# Nanobody changes at an interface with barstar

The target is barstar, the bacterial inhibitor of barnase.

Target sequence: MRGSLDAFNDILGGGFGTPDNGWVLRWLNSELSRSALGYEATARRLQRLLRTCHPSNRPAIQVRLLRAEREEGATLFDEIVEIIRDHGPDPDQPQDGIRLELL

Starting nanobody, numbered sequentially and not by an antibody scheme: QVQLQESGGGLVQPGGSLRLSCSASGSLSGVKSVGWYRQALGKQRELVANIRVNGRTSYIDSVKGRFTISRDNAKNMVYLQMNSLKPEDTAVYFCNAENYLLLGLGGGLHYWGQGTQVTVSS

Co-folded model of the target and the binder:
Amino acid sequence: MRGSLDAFNDILGGGFGTPDNGWVLRWLNSELSRSALGYEATARRLQRLLRTCHPSNRPAIQVRLLRAEREEGATLFDEIVEIIRDHGPDPDQPQDGIRLELL
Amino acid sequence: QVQLQESGGGLVQPGGSLRLSCSASGSLSGVKSVGWYRQALGKQRELVANIRVNGRTSYIDSVKGRFTISRDNAKNMVYLQMNSLKPEDTAVYFCNAENYLLLGLGGGLHYWGQGTQVTVSS
């Protein structure tokens, strides 16, 4: 997952031959993805990060883990949406960026 | 793992200007955001300015109109231009890169530089 998502983020940033002008990304069956990438998957990711992160990051990761265990805060699905939307229309360059449609 | 190094701090008189630079050992092009934080003696570290991956910027009210954050992806650099400096801007300034949780670059959500001192004094 990590390696593929790093490549995905780079592609969204235009670093791998994506269109220079804006385009639309359509996520089919997104509600199934939302369920699969919910709080359980998020907590498992955060638990892994706690074991591998630099000690200085542990408090922030722990807070987010406790929230995920209470089904609060952002999930992995929400973060993928955020990554995509962070490449969306910029007010200063409105012809660029990616629009996301959840279907 | 991204390593960050700040430069450009120093002593300046009120009304003066400084330009802080943040260089990274790894690519900044994919990180969620890069920001400048500051910590004055005896106070908590506070966000000053932030620039997101799509170029959107934000500032705390006390620096709006005086400070400008900018990014040069080709040089892998982020800058903070500080104009009309005041004694209350005196602090150690830190560069921070924030990752997305999902990507987990270098095993962390935040990467910090060691800081550069800015002192505004007559």

Every structure and binding effect described here is a computational prediction, not a measurement.

## Around the target's acidic helix and the nanobody's CDR3

Candidate 1 makes the change G106D in CDR3 and comes out level with its parent, the starting nanobody, in the prediction. Gly106 has no stable contact with the target, and Asp106 only grazes target Cys53, His54 and Asn57. Binder Leu105 gains a contact with target Arg2, to no evident benefit. The change is not kept.

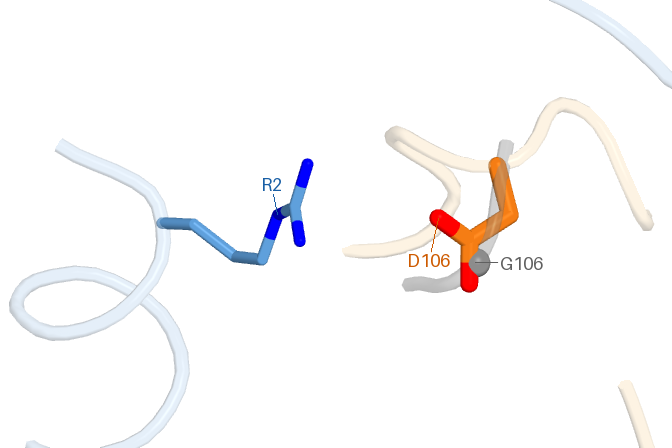
G106D with target Arg2, in the colours used for all close-ups: old side chain gray, new side chain orange, target residues blue. These views use one predicted model apiece and draw its polar contacts as dashes; only those that persist from model to model count as bonds in the text.

Candidate 2, Y100V, is predicted to bind worse. In the parent, Tyr100 of CDR3 lies along an acidic target helix, against Glu79, Glu82, Ile83 and Asp86, and hydrogen-bonds to Asp86. The valine version cannot be placed reliably on the target, so its contacts are unknown. A short side chain with no hydroxyl probably cannot replace the ring's broad surface and polar tip. Tyr100 stays.

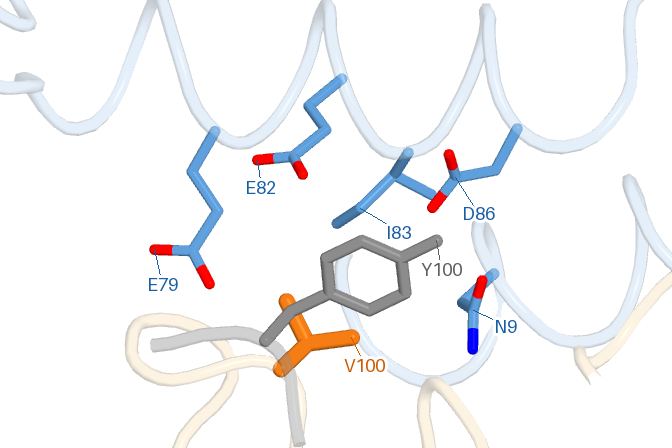
Y100V with target Asn9, Glu79, Glu82, Ile83 and Asp86.

With K32Y in CDR1, candidate 3 is less likely to bind, by the model. The parent's Lys32 forms a salt bridge with target Glu82, which an uncharged tyrosine cannot do. The lost charge is a plausible cause, although the new complex is too uncertain to inspect. The parent keeps its lysine.

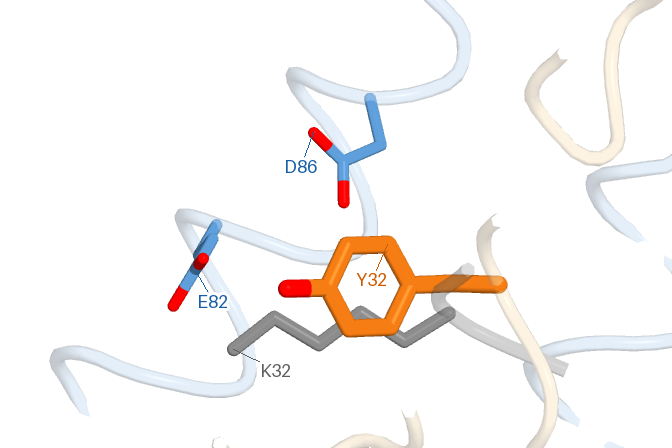
K32Y with target Glu82 and Asp86.

Candidate 4, N54L/L102R, has lower predicted affinity. In the parent, Asn54 of CDR2 rests against target Asp86 and hydrogen-bonds to its backbone. Leu102 of CDR3 sits among target Leu5, Leu76, Glu79 and Ile80, with its backbone bonded to Arg45 and Glu79. No dependable arrangement emerges for the candidate. Removing a polar side chain at 54 could hurt, as could putting a charge into the largely hydrophobic site at 102, and the two effects cannot be separated. Both changes are dropped.

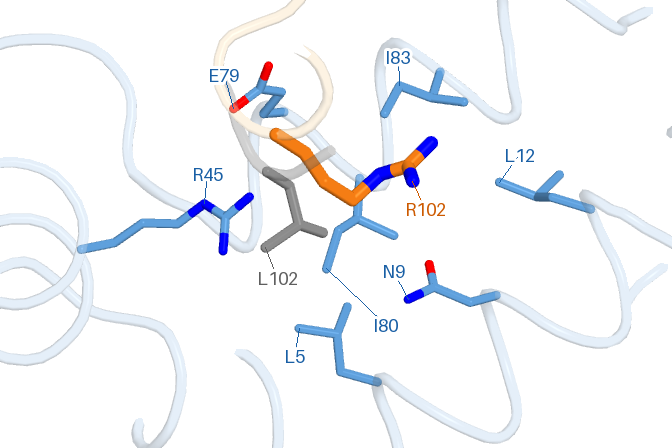
L102R with target Leu5, Arg45, Glu79, Ile80 and nearby residues.

Y100H/L102F, candidate 5, comes out behind in the prediction, again without a trustworthy structure. Histidine may cover less of the acidic helix than Tyr100 does, and phenylalanine may fit poorly where Leu102 meets target Leu5, Leu76 and Ile80. Either or both could be responsible, and the parent stands.

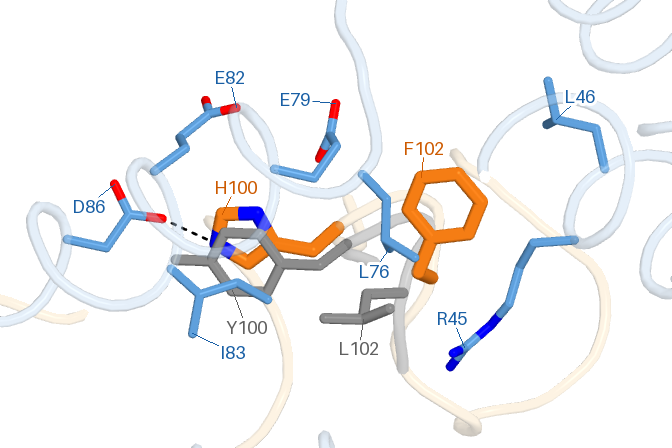
Y100H/L102F with target Arg45, Leu46, Leu76, Glu79, Glu82, Ile83 and Asp86.

Candidate 6 carries V53P in CDR2 and is predicted to bind better. Proline lies against target Asp86 and His87 just as valine does, so the differences appear elsewhere. Binder Asn54 gains a hydrogen bond to the backbone of target Arg85 and a contact with His87. Binder Leu103 gains a backbone hydrogen bond to target Glu79 while losing touch with Asn9. Proline may restrain the loop usefully in this parent, but its own contacts do not explain the gain. This candidate becomes the parent.

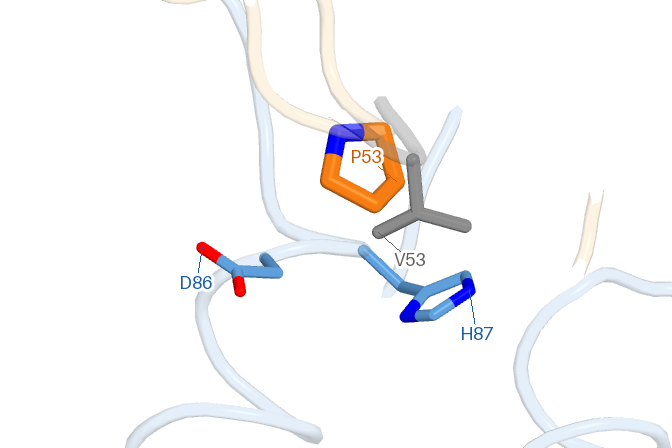
V53P with target Asp86 and His87.

## CDR3 against target residues 45 to 64

Candidate 7, H110Y, comes out ahead in the prediction. His110 makes no lasting contact with the target, whereas Tyr110 rests on target Ala60 and hydrogen-bonds through its backbone to Asn57. The larger ring may help seat this end of CDR3 on the helix that carries them.

Elsewhere, binder Leu101 gains both packing and a backbone hydrogen bond with target Arg45, and binder Arg52 closes on target Glu82. Binder Asn54, Tyr100 and Leu102 lose contact with target His87, Glu82 and Thr42, respectively. H110Y is carried forward alongside V53P.

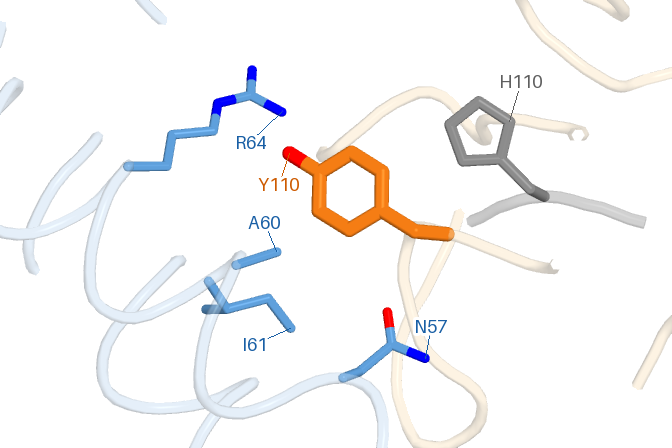
H110Y with target Asn57, Ala60, Ile61 and Arg64.

The pair N99L/G106D in candidate 8 is predicted to be advantageous. Position 99 has no steady contact as either asparagine or leucine. Where Gly106 only skims the target, Asp106 forms backbone hydrogen bonds with target Thr52 and Cys53. New hydrogen bonds also join the backbone of binder Gly104 to target Arg45, and binder Tyr110 to target Arg64, while binder Leu101 leaves Arg64.

CDR3 seems better seated, but neither change can take the credit alone. G106D makes no predicted difference in candidate 1, so the gain could come from Leu99, from the pairing, or from Asp106 acting in a different parent. Both changes join the parent.

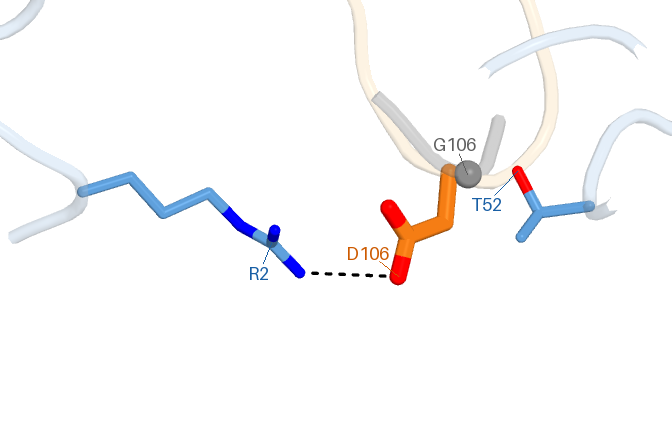
G106D with target Arg2 and Thr52.

Candidate 9, L109R/Y110W, is predicted to bind far worse. The parent's Leu109 nestles against target Leu49 and Ile61, while Arg109 touches only Asn57. Trp110 keeps none of the tyrosine's contacts with target Asn57, Ala60 and Arg64, and binder Leu101 loses its hold on target Arg45. A charge at a hydrophobic patch and an oversized ring beside it are both plausible causes. Neither change is kept.

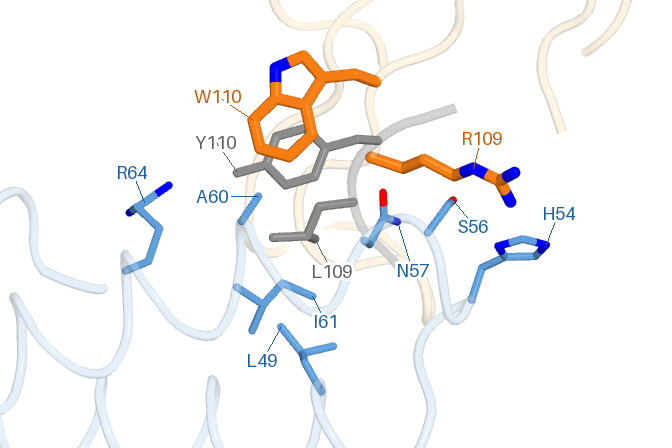
L109R/Y110W with target residues including Leu49, Asn57, Ala60, Ile61 and Arg64.

For candidate 10, L109Y alone, predicted affinity is much lower. Tyr109 touches target Asn57 and hydrogen-bonds to Arg64, but gives up the leucine's contacts with Leu49 and Ile61 and its backbone bond to Asn57. The new polar contact apparently does not make up for leaving the hydrophobic patch. Leu109 stays.

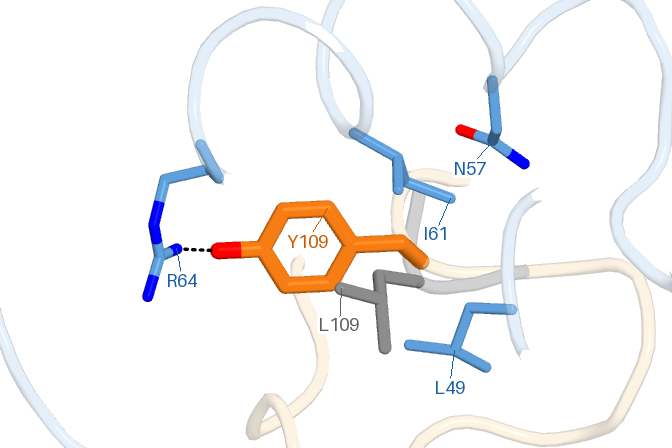
L109Y with target Leu49, Asn57, Ile61 and Arg64.

Candidate 11, G107N/L109G, falls far behind in the prediction. Gly109 has no side chain to offer target Leu49 and Ile61, and makes no stable contact. At binder position 107, the main-chain hydrogen bond with target His54 gives way to a backbone bond to Asn57. Binder Leu101 also comes away from target Arg45 and Leu76. Losing Leu109 is a likely contributor, though the two changes are not isolated here. The parent is unchanged.

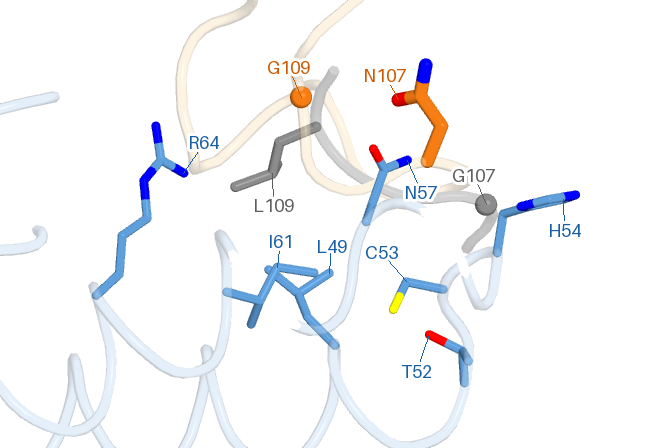
G107N/L109G with target Leu49, His54, Asn57, Ile61 and their neighbours.

L101E, candidate 12, is predicted to be severely damaging. Leu101 lies against target Arg45, Leu46 and Leu76, with its backbone bonded to Arg45 and Glu79. Glu101 keeps the bond to Glu79 and forms a salt bridge with target Arg64, but it loses the leucine's packing and brings its negative charge close to that of Glu79.

The nanobody shifts on the target, parting binder Leu102 from target Ile80 and binder Asp106 from target Thr52 and Cys53. The salt bridge appears to be a poor trade for a hydrophobic anchor, and the change is dropped.

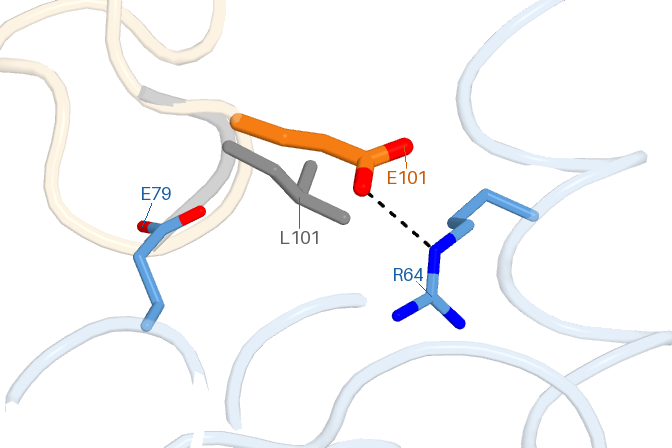
L101E with target Arg64 and Glu79, the parent overlaid on the new pose.

Candidate 13, L109F, is much less likely to bind, by the model. Phe109 keeps the contacts with target Leu49 and Ile61 and the backbone bond to Asn57, and it also reaches Arg64. Binder Tyr110 loses its hydrogen bond to that arginine, and binder Pro53 loses contact with target His87. The ring may crowd the site, but these contacts do not fully explain so large a drop. Hydrophobicity alone seems insufficient here, and the parent retains leucine.

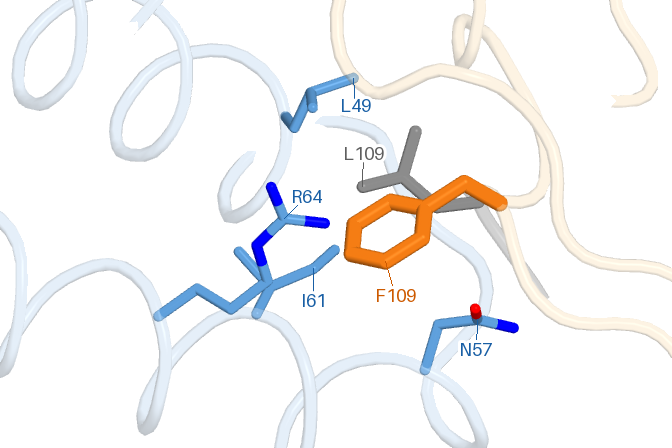
L109F with target Leu49, Asn57, Ile61 and Arg64.

With Y110D, candidate 14 has far lower predicted affinity. Asp110 preserves the backbone hydrogen bond to target Asn57, but not the tyrosine's packing against Asn57 and Ala60 or its bond to Arg64. No salt bridge to that arginine appears in exchange. Binder Leu109 also slips off target Ile61, which suggests that the ring helps position its neighbour. Tyr110 stays.

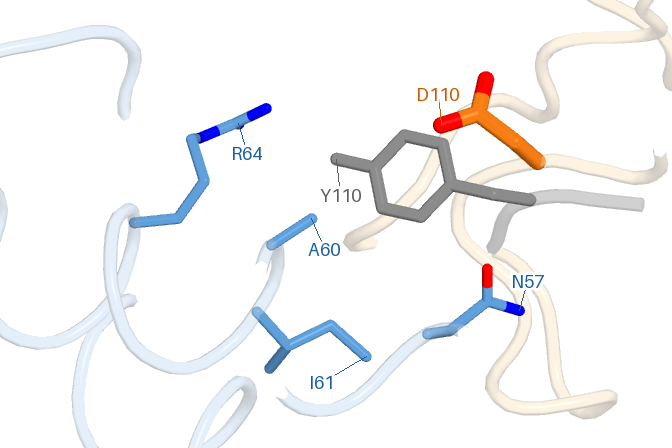
Y110D with target Asn57, Ala60, Ile61 and Arg64.

Candidate 15, L101G, is predicted to bind much worse. Glycine makes backbone hydrogen bonds to target Arg64 and Glu79, but the packing against Arg45, Leu46 and Leu76 is gone. As with L101E, the nanobody moves, and its Leu102 and Asp106 lose the same partners. Since this happens without an added charge, the missing leucine side chain is the likely common cause. The change is discarded.

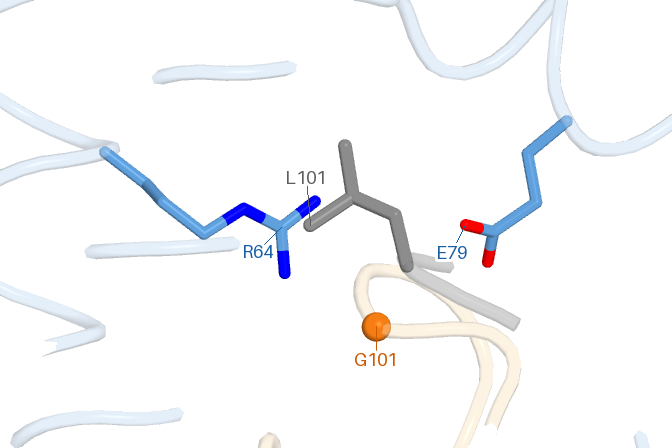
L101G with target Arg64 and Glu79, the parent overlaid on the new pose.

## CDR1, CDR2 and the glycines of CDR3

K32R in candidate 16 is predicted to be tolerated, with no clear gain. Arg32 keeps the salt bridge to target Glu82 and also leans against that residue, while binder Arg56 loses contact with target Pro91. Taken with K32Y, this suggests that the positive charge matters more than which side chain supplies it. The parent keeps Lys32.

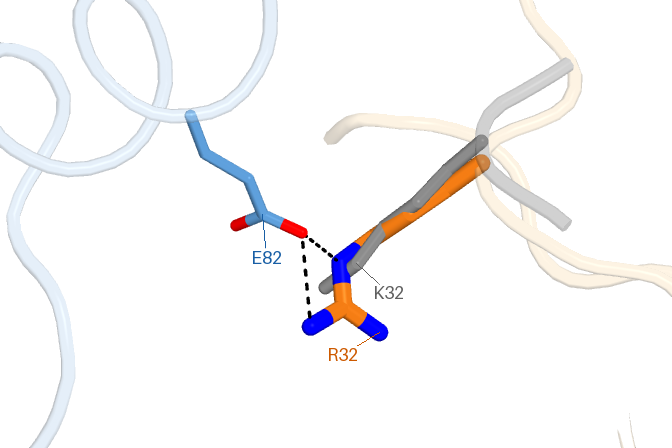
K32R with target Glu82.

Candidate 17, G108K, comes out behind in the prediction. Gly108 only brushes target Cys53, Asn57 and Ile61, whereas Lys108 settles against His54 and Asn57. CDR2 gains contacts too, including a salt bridge from binder Arg56 to target Asp86. However, binder Gly104 and Asp106 lose their backbone hydrogen bonds to target Arg45 and Thr52, respectively. Glycine may allow a loop shape that is worth more than the added contacts, and it stays.

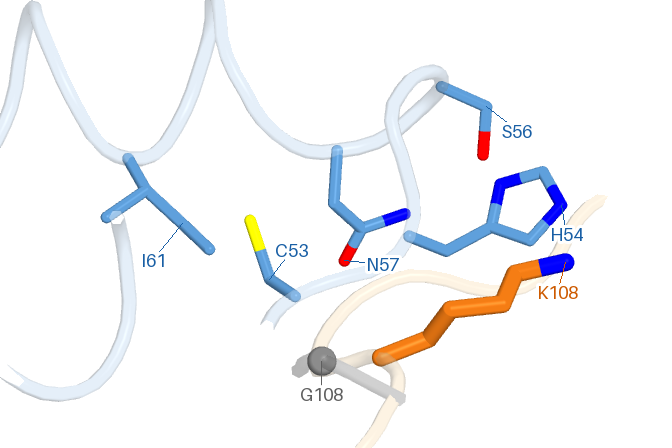
G108K with target Cys53, His54, Ser56, Asn57 and Ile61.

Candidate 18 restores the original valine with P53V, and predicted affinity is about the same. Val53 touches target Asp86 but not His87. Binder Asn54 loses its main-chain bond with target Asp86, and binder Arg56 its contact with target Pro91. The predicted advantage of proline in candidate 6 therefore seems to depend on the rest of the design, perhaps mattering less once CDR3 has changed. Pro53 remains in the parent.

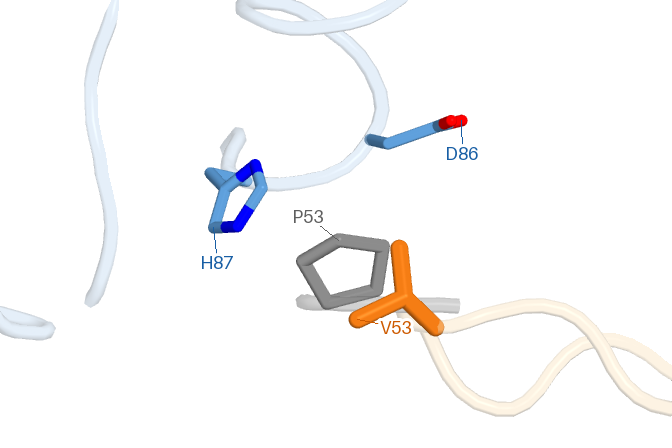
P53V with target Asp86 and His87.

Candidate 19, G107K, is about as likely to bind as the parent, by the model. Lys107 keeps the glycine's main-chain hydrogen bond with target His54, and its side chain adds no contact. Position 107 evidently has room for a side chain. That points toward L109G as the main problem in candidate 11, although G107N is never tested alone. G107K is not carried forward.

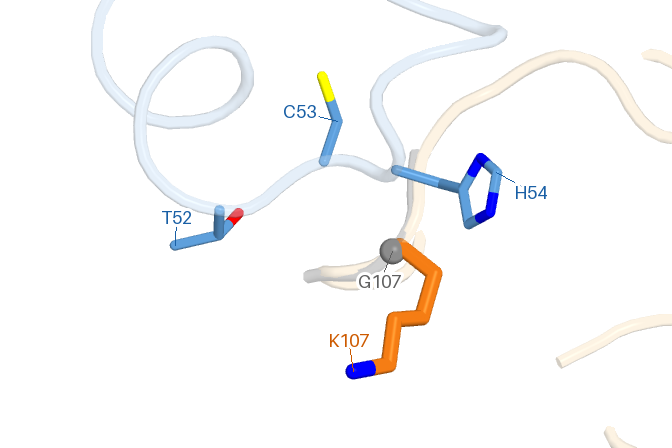
G107K with target Thr52, Cys53 and His54.

## The whole interface

The best design is candidate 8, which carries V53P/N99L/G106D/H110Y. It is predicted to bind far better than the starting nanobody, and its interface is modelled with confidence.

Final sequence: QVQLQESGGGLVQPGGSLRLSCSASGSLSGVKSVGWYRQALGKQRELVANIRPNGRTSYIDSVKGRFTISRDNAKNMVYLQMNSLKPEDTAVYFCNAELYLLLGLDGGLYYWGQGTQVTVSS

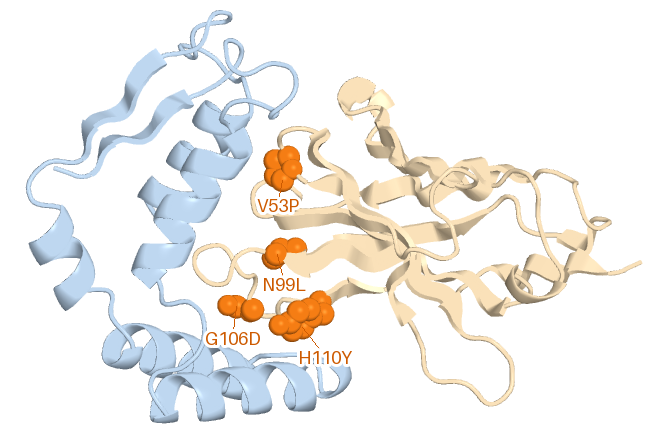
The final complex, with the target pale blue, the nanobody pale orange and the side chains that differ from the start as orange spheres.

Against this target, the predictions favor a CDR3 with well-fitted leucines: Leu101 against target Arg45, Leu46 and Leu76, and Leu109 against target Leu49 and Ile61. Binder Leu102 occupies a similar site among target Leu5, Leu76 and Ile80, though it is only ever changed alongside another residue. They also favor tyrosines that both cover a helix and hydrogen-bond to it, with Tyr100 reaching target Asp86 and Tyr110 reaching target Arg64.

Along the acidic helix, the favored binder offers positive charge: lysine or arginine at 32 for target Glu82, and Arg52, never varied, for target Glu82 and Asp86. Binder positions 104, 106 and 107 hold the target through their backbones, so loop shape probably matters most there. Leu99 and Asp106 are supported as a pair, and glycine is preferred to lysine at 108. In the final design, position 107 accepts lysine and position 53 accepts valine.

The predictions argue against putting a charge or a glycine in place of the anchoring leucines, using an aromatic ring at 109, shrinking either tyrosine, or removing the charge at 32. They do not favor a new salt bridge or hydrogen bond that comes at the cost of CDR3's hydrophobic fit.